Client: A histidine in a loop of the bacterial C.SnaBI control protein sits where both chains of my antibody Fv meet it. What makes a better binder at this site?

The target is: MNSLSTAIAQALVKYRHLSHLSQEELADAAGIHRTYVSQIERGLKMPTVAILFKISKALNIRASDLIGEIEGQYAELQD

The starting design is: VH: EVQLVESGGGLVKPGGSLRLSCAASGFTFSEYPMHWVRQTPEKRLEWVATIVNNGKIKYFPDSVKGRFTISRDNAKNSLYLQMNSLRAEDTAVYYCARERVESSGRSRGVYDVWGQGTTVTVSS VL: DIVMTQTPLSLSVTPGQPASISCKSSQRLLDDDGDITLNWYLQKPGQSPQLLIYYVSDRASGVPDRFSGSGSGTDFTLKISRVEAEDVGVYYCMQGSFRPYTFGGGTKVEIK

This is the structural model for those sequences.
Amino acid sequence: MNSLSTAIAQALVKYRHLSHLSQEELADAAGIHRTYVSQIERGLKMPTVAILFKISKALNIRASDLIGEIEGQYAELQD
Amino acid sequence: EVQLVESGGGLVKPGGSLRLSCAASGFTFSEYPMHWVRQTPEKRLEWVATIVNNGKIKYFPDSVKGRFTISRDNAKNSLYLQMNSLRAEDTAVYYCARERVESSGRSRGVYDVWGQGTTVTVSS
Amino acid sequence: DIVMTQTPLSLSVTPGQPASISCKSSQRLLDDDGDITLNWYLQKPGQSPQLLIYYVSDRASGVPDRFSGSGSGTDFTLKISRVEAEDVGVYYCMQGSFRPYTFGGGTKVEIK
Repeated sequence: MNSLSTAIAQALVKYRHLSHLSQEELADAAGIHRTYVSQIERGLKMPTVAILFKISKALNIRASDLIGEIEGQYAELQD
Repeated sequence: EVQLVESGGGLVKPGGSLRLSCAASGFTFSEYPMHWVRQTPEKRLEWVATIVNNGKIKYFPDSVKGRFTISRDNAKNSLYLQMNSLRAEDTAVYYCARERVESSGRSRGVYDVWGQGTTVTVSS
Repeated sequence: DIVMTQTPLSLSVTPGQPASISCKSSQRLLDDDGDITLNWYLQKPGQSPQLLIYYVSDRASGVPDRFSGSGSGTDFTLKISRVEAEDVGVYYCMQGSFRPYTFGGGTKVEIK
């Protein structure tokens, strides 16, 4: 798991928790498989920009908010 | 000092409406999901509503869904509960509660700060 | 809905003696994050509830170490190693894992 996939995973978990959504509930709202949400959150898959937009809509945030959180998490992992 | 102060409780007849307010201070209100929890005269605690930090996602148990609405004004550090079509079983002390949030984002469903409560009595 | 069952309904404890409160959930509380959001609250007389323990065993800030939580699956326990006068009140367990979030019926702790 590289630093960017870790940052994506951490950002997604954070926003999903703040929204009080399970992985299944997020997947249903975003129109993607629950397994894919799980794989992203474990750092095993890198989502496309299109998937990040679907996830952001399901979380009721802007895609720029999600990407900004990813960027912040990534910076922290780089020291 | 982190503080939550509820207001707006009172006596109301069945079918009536009330709006509760919760004033927050001592923390960055806009970063926290917020909740309403009520305590019945029998001293049971019941979760009533949840609102996410940006105000856009809301959850309710079936007992109040469609009758209660939760909202927040992050510029005013304020949380609200609009209660409509009130029933005798809605009689309770209503608390607002702050959700504990870790920087890791792993905290959910933990209420680390509670207000003093405001009393709602629904009676003929 | 997940029913949270507390036993006993009340305890009368000699100061300095231990106390133990059981909380049983009607379903497992382990979520898809691997977390068990099982919390304990104390409501002292005339006060609002306050957080004691979260995530089964983590003490909230300022909570003395005589309070400890444990459990797994559906069976959870709050222990007070030596009960003090300020520990009097009603203790509630609560699950925050699955909506609707639910509380136990409470356990009243009194000093003999």

Consultant: That is target His20, numbering sequentially along each chain rather than by an antibody scheme. Every structure and binding outcome here is a computer prediction, not a measurement.

Heavy-chain Thr50, Tyr59 and Glu99 surround the histidine, along with light-chain Arg99 and Tyr101. The heavy chain also reaches target Leu18 and Asn60, while the light chain meets target Arg16, Gln23 and Glu25. Each trial is compared with the baseline, the best design so far.

Client: What does heavy-chain P33A do in CDR-H1?

Consultant: It gives a poorer predicted binder, so proline stays. The proline ring rests against target Leu18, whereas the alanine variant cannot be placed reliably. Alanine offers less nonpolar surface and a freer backbone, and either might contribute.

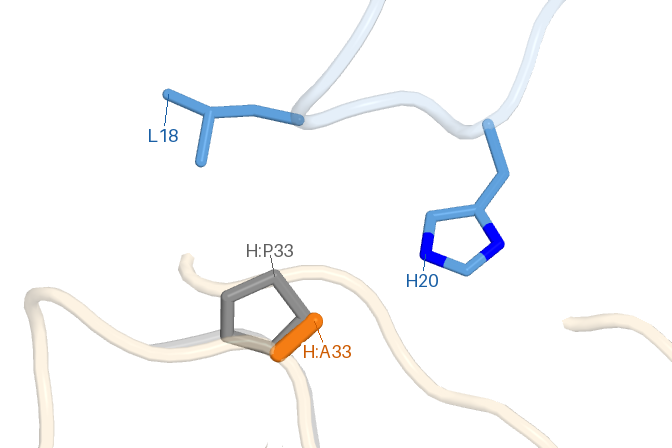
Heavy-chain P33A near target Leu18 and His20, with the old side chain in gray, the new one in orange and target residues in blue. The close-ups each come from a single predicted structure, whose polar contacts are dashed; only those that persist from model to model count as bonds in the text.

Client: And light-chain D32E, in CDR-L1?

Consultant: The predicted effect is neutral, and the baseline keeps aspartate. Both acids lie against target Ser22 and Gln23 and hydrogen-bond to the Gln23 backbone. The longer glutamate adds a salt bridge to target Arg16, but the cost of ordering and desolvating it may cancel the benefit.

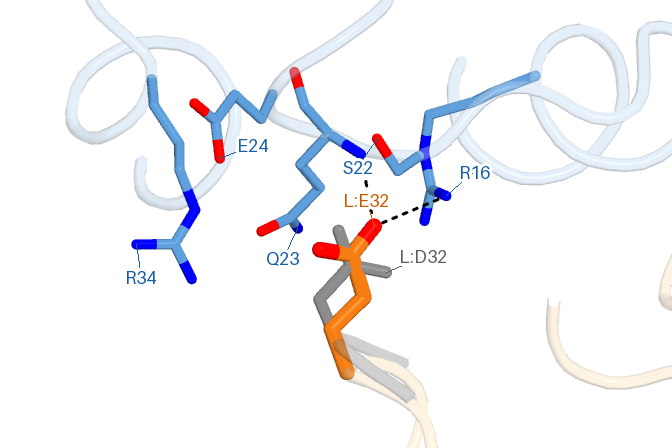
Light-chain D32E with target Arg16, Ser22 and Gln23.

Client: How does heavy-chain I57R fare in CDR-H2?

Consultant: It is a better predicted binder and becomes the baseline. Isoleucine simply leans on target Asn60. Arginine hydrogen-bonds to that residue and to the backbone of target Ala58, and lies against target Leu21. A long hydrocarbon stem with a hydrogen-donating tip seems to suit this mixed surface. Nearby, heavy-chain Val52 gains contact with target Leu18, and heavy-chain Tyr59 bonds to the target His20 backbone.

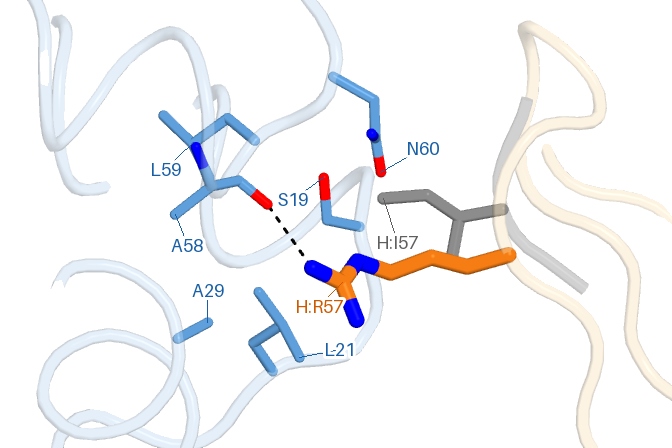
Heavy-chain I57R with target Leu21, Ala58 and Asn60.

Client: What about heavy-chain E99Q, in CDR-H3?

Consultant: The predicted effect is strongly negative, and the change is dropped. Glutamate sits against target His20 and hydrogen-bonds to it; with glutamine, no dependable arrangement of the complex emerges. As the two are nearly the same size, the charge or the paired acceptor oxygens probably matter to the histidine.

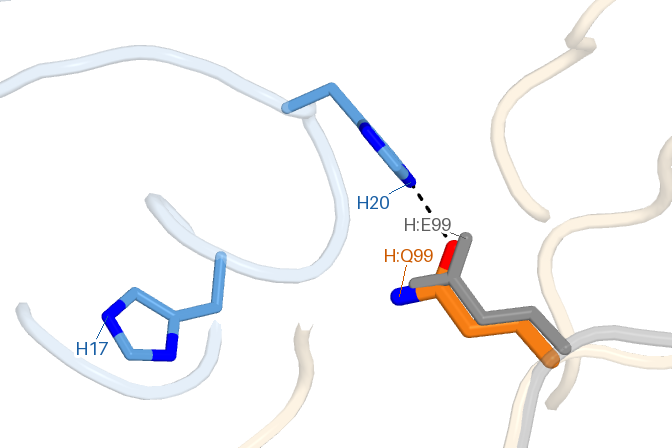
Heavy-chain E99Q with target His17 and His20.

Client: What comes of heavy-chain V52G, in CDR-H2?

Consultant: This variant is expected to be a weaker binder, so valine remains. Valine fits against target Leu18 and Ser19, which glycine hardly reaches. The backbones of heavy-chain Asn53 and target Leu18 gain a hydrogen bond, while heavy-chain Arg57 picks up target Ser19 but loses its bond to target Asn60. In this setting the gains apparently fall short of the losses.

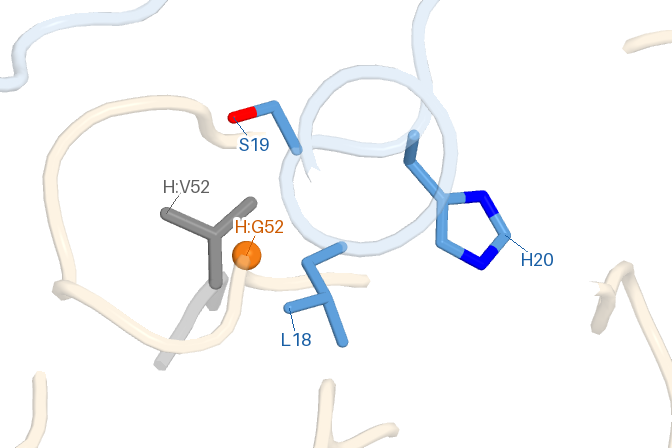
Heavy-chain V52G with target Leu18, Ser19 and His20.

Client: And next door, heavy-chain N53F?

Consultant: The predicted effect is positive, and Phe53 joins Arg57 in the baseline's heavy chain. Asparagine only grazes target Leu18, but phenylalanine settles against both Tyr15 and Leu18 on the target helix. Covering that hydrophobic patch is a plausible source of the gain. The backbone of heavy-chain Ser107 also acquires a hydrogen bond to target His17.

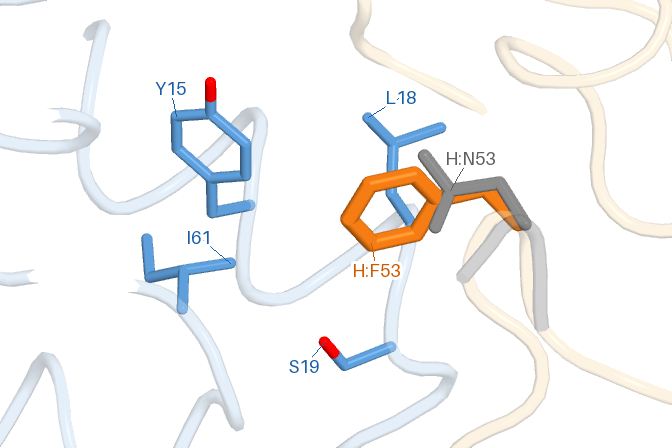
Heavy-chain N53F with target Tyr15 and Leu18.

Client: How does heavy-chain R57K compare?

Consultant: It is a poorer predicted binder, so arginine is kept. Lysine makes the same kinds of contact with target Leu21, Ala58 and Asn60, which leaves the difference unexplained. Arginine's flat, branched tip may offer better hydrogen-bond geometry than a single amine.

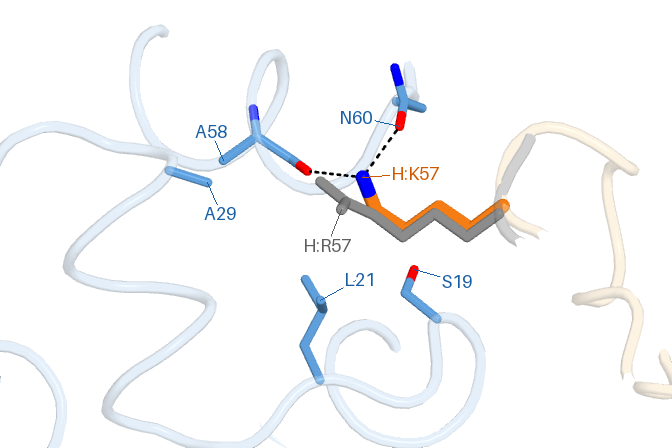
Heavy-chain R57K with target Leu21, Ala58 and Asn60.

Client: What happens with heavy-chain R106L, in CDR-H3?

Consultant: A weaker binder is expected, and the baseline stands. Arginine and leucine both lie against target Val13 and His17, so the contacts give no clear reason. Leucine is shorter and uncharged, and either difference could count.

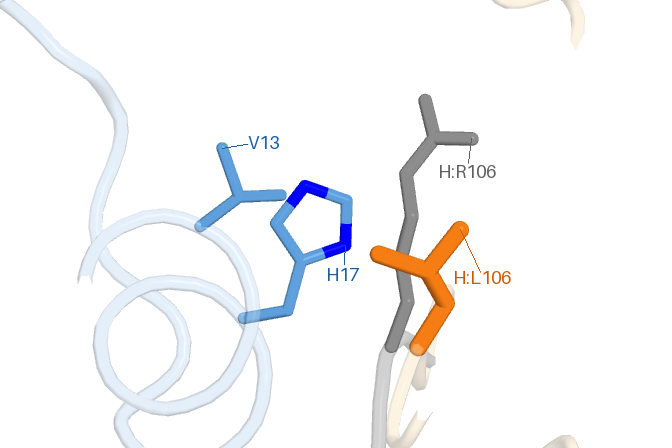
Heavy-chain R106L with target Val13 and His17.

Client: And heavy-chain R106Y?

Consultant: Its predicted effect is negative too, and it is set aside. Tyrosine keeps arginine's contact with target Val13 but loses target His17. A rigid ring may follow this helix surface less readily than a flexible chain, though leucine shows that touching both residues is not enough.

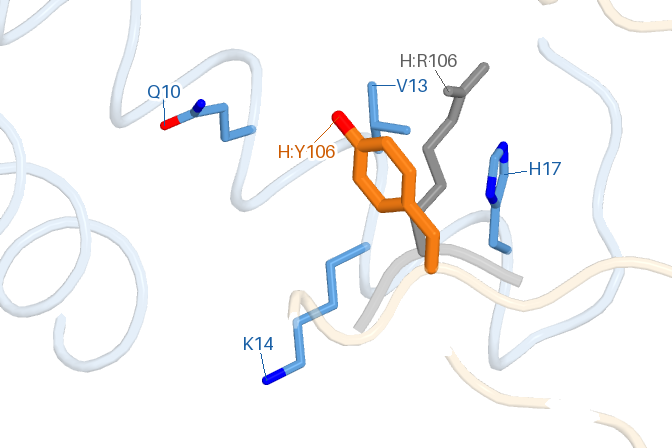
Heavy-chain R106Y with target Val13, Lys14 and His17.

Client: What does heavy-chain V52G do on the present baseline?

Consultant: Predicted binding is now about unchanged, and valine stays. Glycine again gives up most contact with target Leu18 and Ser19. Heavy-chain residue 53 again bonds backbone to backbone with target Leu18, and heavy-chain Arg57 gains target Ser19, this time without losing its bond to target Asn60. The two baselines differ only by N53F, so the phenylalanine may steady the loop enough to make valine dispensable.

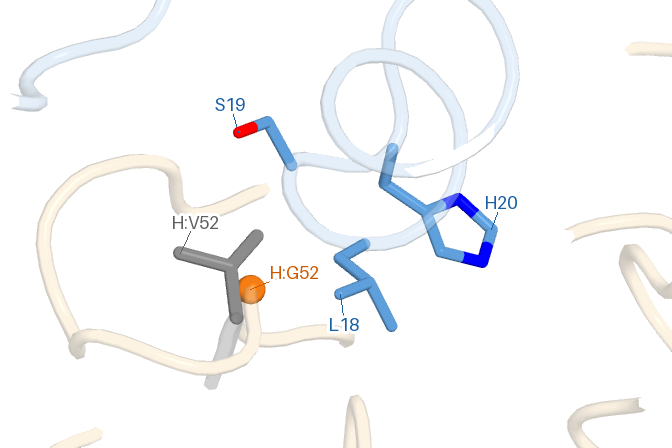
Heavy-chain V52G with target Leu18, Ser19 and His20.

Client: How about heavy-chain R106Q?

Consultant: That is a poorer predicted binder and is not carried forward. Glutamine scarcely meets target Val13 and His17, where arginine makes steady contact. Heavy-chain Arg108 gains contact with target His20 and a bond to the target Leu21 backbone, evidently without compensating. Since aliphatic, aromatic and neutral polar replacements all fall short, arginine's reach or charge seems useful here.

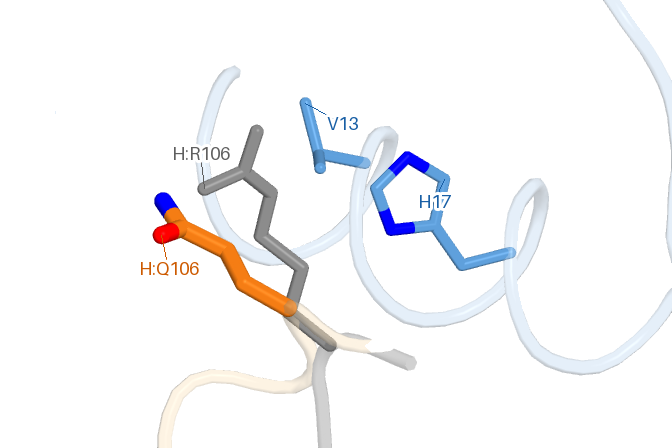
Heavy-chain R106Q with target Val13 and His17.

Client: What follows from heavy-chain S107V, in the same loop?

Consultant: It is expected to bind about as well, so serine is retained. The serine backbone hydrogen-bonds to target His17, which valine only brushes. The backbone of heavy-chain Gly105 bonds to that histidine instead, suggesting that the loop has more than one way to satisfy it.

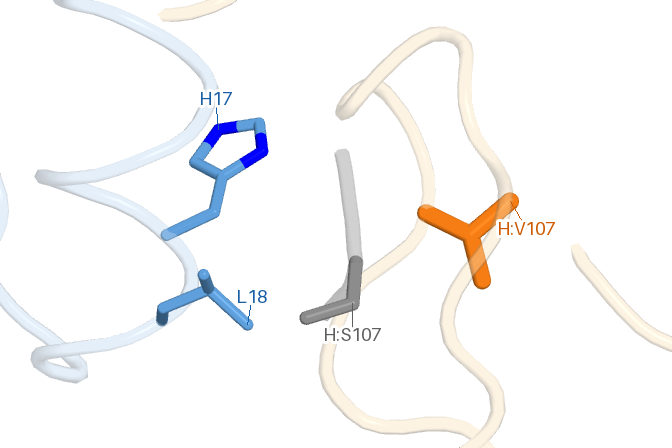
Heavy-chain S107V with target His17 and Leu18.

Client: And heavy-chain N54I, in CDR-H2?

Consultant: A much weaker binder is expected, and asparagine stays. Its hydrogen bond to the backbone of target Asn60 is impossible for the isoleucine side chain, which rests on target Tyr15 instead. Heavy-chain Val52 gains contact with target His20, but heavy-chain Ser107 loses its backbone bond to target His17. Extra nonpolar contact seems a poor exchange for a polar anchor.

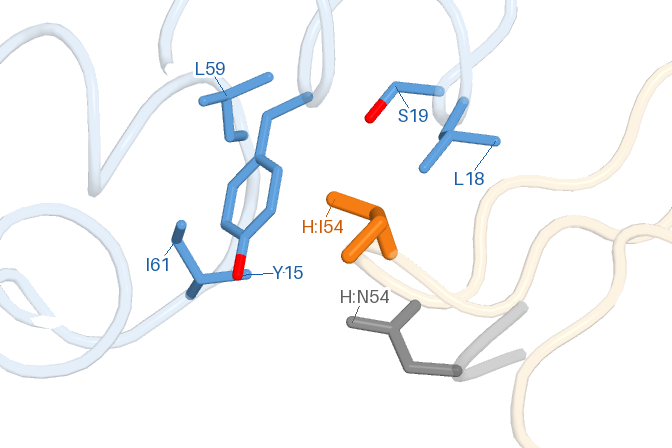
Heavy-chain N54I, with the old binder laid onto the new pose, near target Tyr15, Leu59 and Ile61.

Client: What is the outcome of heavy-chain F53L?

Consultant: It is a comparable predicted binder, and the baseline keeps phenylalanine. Leucine holds on to target Leu18 but not Tyr15. Heavy-chain Pro33 and Val52 also lose touch with target His20 and Leu18, respectively. That these losses are tolerated suggests that hydrophobic cover of Leu18 from this position matters more than an aromatic ring.

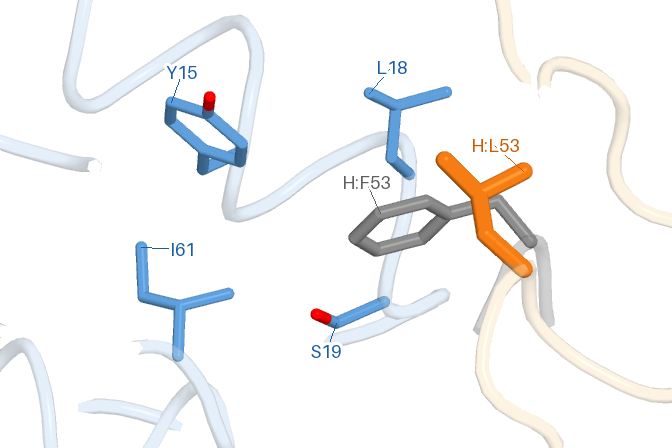
Heavy-chain F53L with target Tyr15 and Leu18.

Client: What about heavy-chain R57I, back to the starting residue?

Consultant: The result is a far poorer predicted binder, so arginine remains. Isoleucine merely touches target Asn60, giving up the hydrogen bonds to it and to target Ala58, as well as the contact with target Leu21. Heavy-chain Pro33 loses target His20, although heavy-chain Arg108 gains contacts at His20 and the Leu21 backbone. The reversal supports the earlier reading of what arginine supplies.

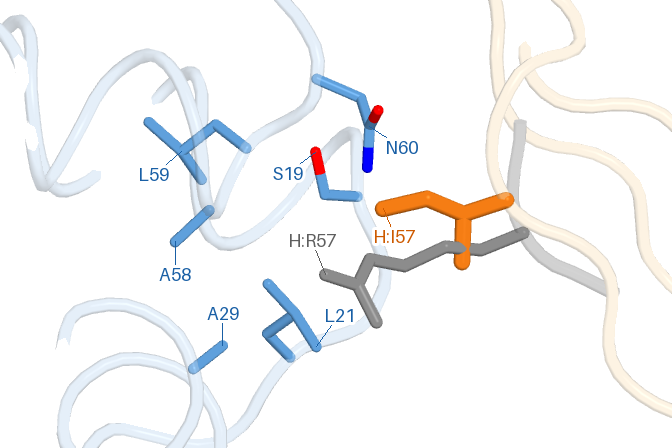
Heavy-chain R57I with target Leu21, Ala58 and Asn60.

Client: How does heavy-chain V110D turn out, in CDR-H3?

Consultant: It is expected to be a stronger binder and becomes the baseline. Neither valine nor aspartate touches the target consistently, so direct contacts do not explain it. Heavy-chain Arg106 gains contact with target Lys14, while heavy-chain Val101 leaves target Leu18 and light-chain Asp33 no longer presses against target His17. An acid might alter the shape of this arginine-rich loop, but that is conjecture.

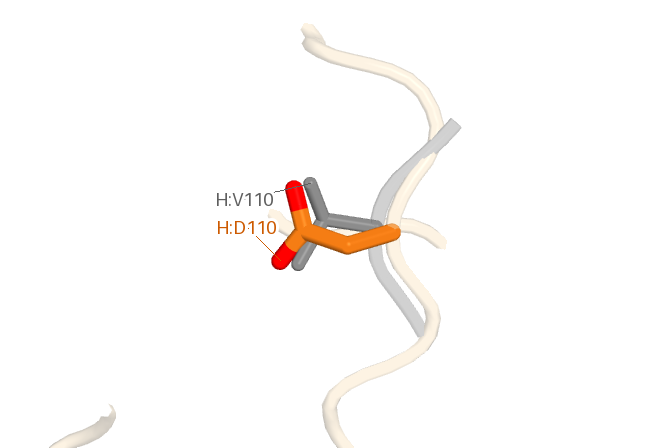
Heavy-chain V110D, with no target residue close enough to be drawn.

Client: And heavy-chain P33V?

Consultant: The predicted effect is negative, so proline is kept. Both residues sit against target Leu18 and His20, and the differences appear in CDR-H3. Heavy-chain Arg106 loses target Lys14, and heavy-chain Ser107 trades a bond to the target His17 backbone for packing against His17 and Leu18. Taken with the alanine result, this points to proline's particular shape or rigidity.

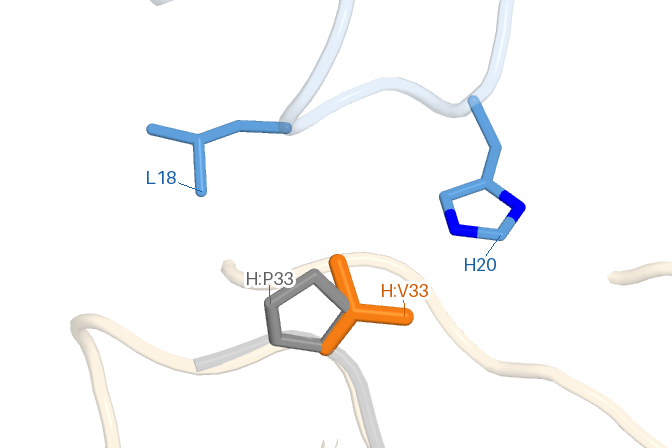
Heavy-chain P33V with target Leu18 and His20.

Client: What does heavy-chain E99S give?

Consultant: A much poorer predicted binder, and glutamate stays. Serine hardly reaches target His20, losing both the hydrogen bond and the close fit. Heavy-chain Arg57 also loses its bond to target Asn60, and heavy-chain Arg106 leaves target Val13 and Lys14. Heavy-chain Val101 regains target Leu18, while heavy-chain Arg108 meets target His17 but approaches the like-charged target Arg16. With glutamine also faring badly, the position appears to need a carboxylate that reaches the histidine.

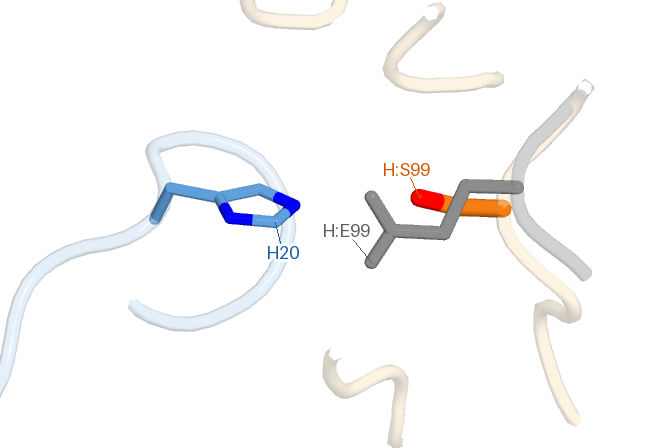
Heavy-chain E99S with target His20.

Client: Which design comes out best overall?

Consultant: The one with heavy-chain N53F/I57R/V110D and an unchanged light chain. It is a far better predicted binder than the start, and its interface is modelled with confidence.

Its sequence is: VH: EVQLVESGGGLVKPGGSLRLSCAASGFTFSEYPMHWVRQTPEKRLEWVATIVFNGKRKYFPDSVKGRFTISRDNAKNSLYLQMNSLRAEDTAVYYCARERVESSGRSRGDYDVWGQGTTVTVSS VL: DIVMTQTPLSLSVTPGQPASISCKSSQRLLDDDGDITLNWYLQKPGQSPQLLIYYVSDRASGVPDRFSGSGSGTDFTLKISRVEAEDVGVYYCMQGSFRPYTFGGGTKVEIK

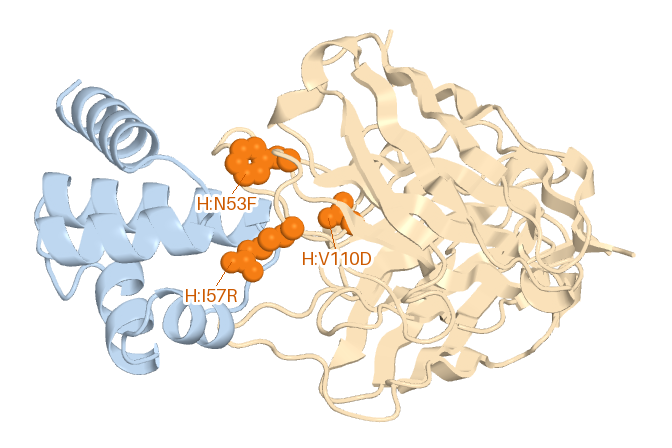
The whole final complex, with the target in pale blue, the binder in pale orange and the heavy-chain N53F/I57R/V110D side chains as orange spheres.

Client: So what does this target want from a binder?

Consultant: The predictions favor well-placed polar anchors on the heavy chain: Glu99 against target His20, Asn54 on the target Asn60 backbone, and Arg57 spanning target Leu21, Ala58 and Asn60. They also favor hydrophobic cover for target Leu18, from heavy-chain Pro33 and a phenylalanine or leucine at heavy-chain position 53. In CDR-H3 they prefer Arg106 along the target helix, and Asp110, which seems to act indirectly.

There is some latitude at light-chain position 32, at heavy-chain position 107 and, once Phe53 is present, at heavy-chain position 52. Light-chain Asp33, Arg99 and Tyr101 make polar contacts in the model, but no trial tests them.

Above all, the predictions argue against neutralizing the glutamate or exchanging the CDR-H2 hydrogen bonds for hydrophobic bulk. Even changes that keep the same target partners, such as heavy-chain R57K, R106L or P33V, are expected to weaken binding.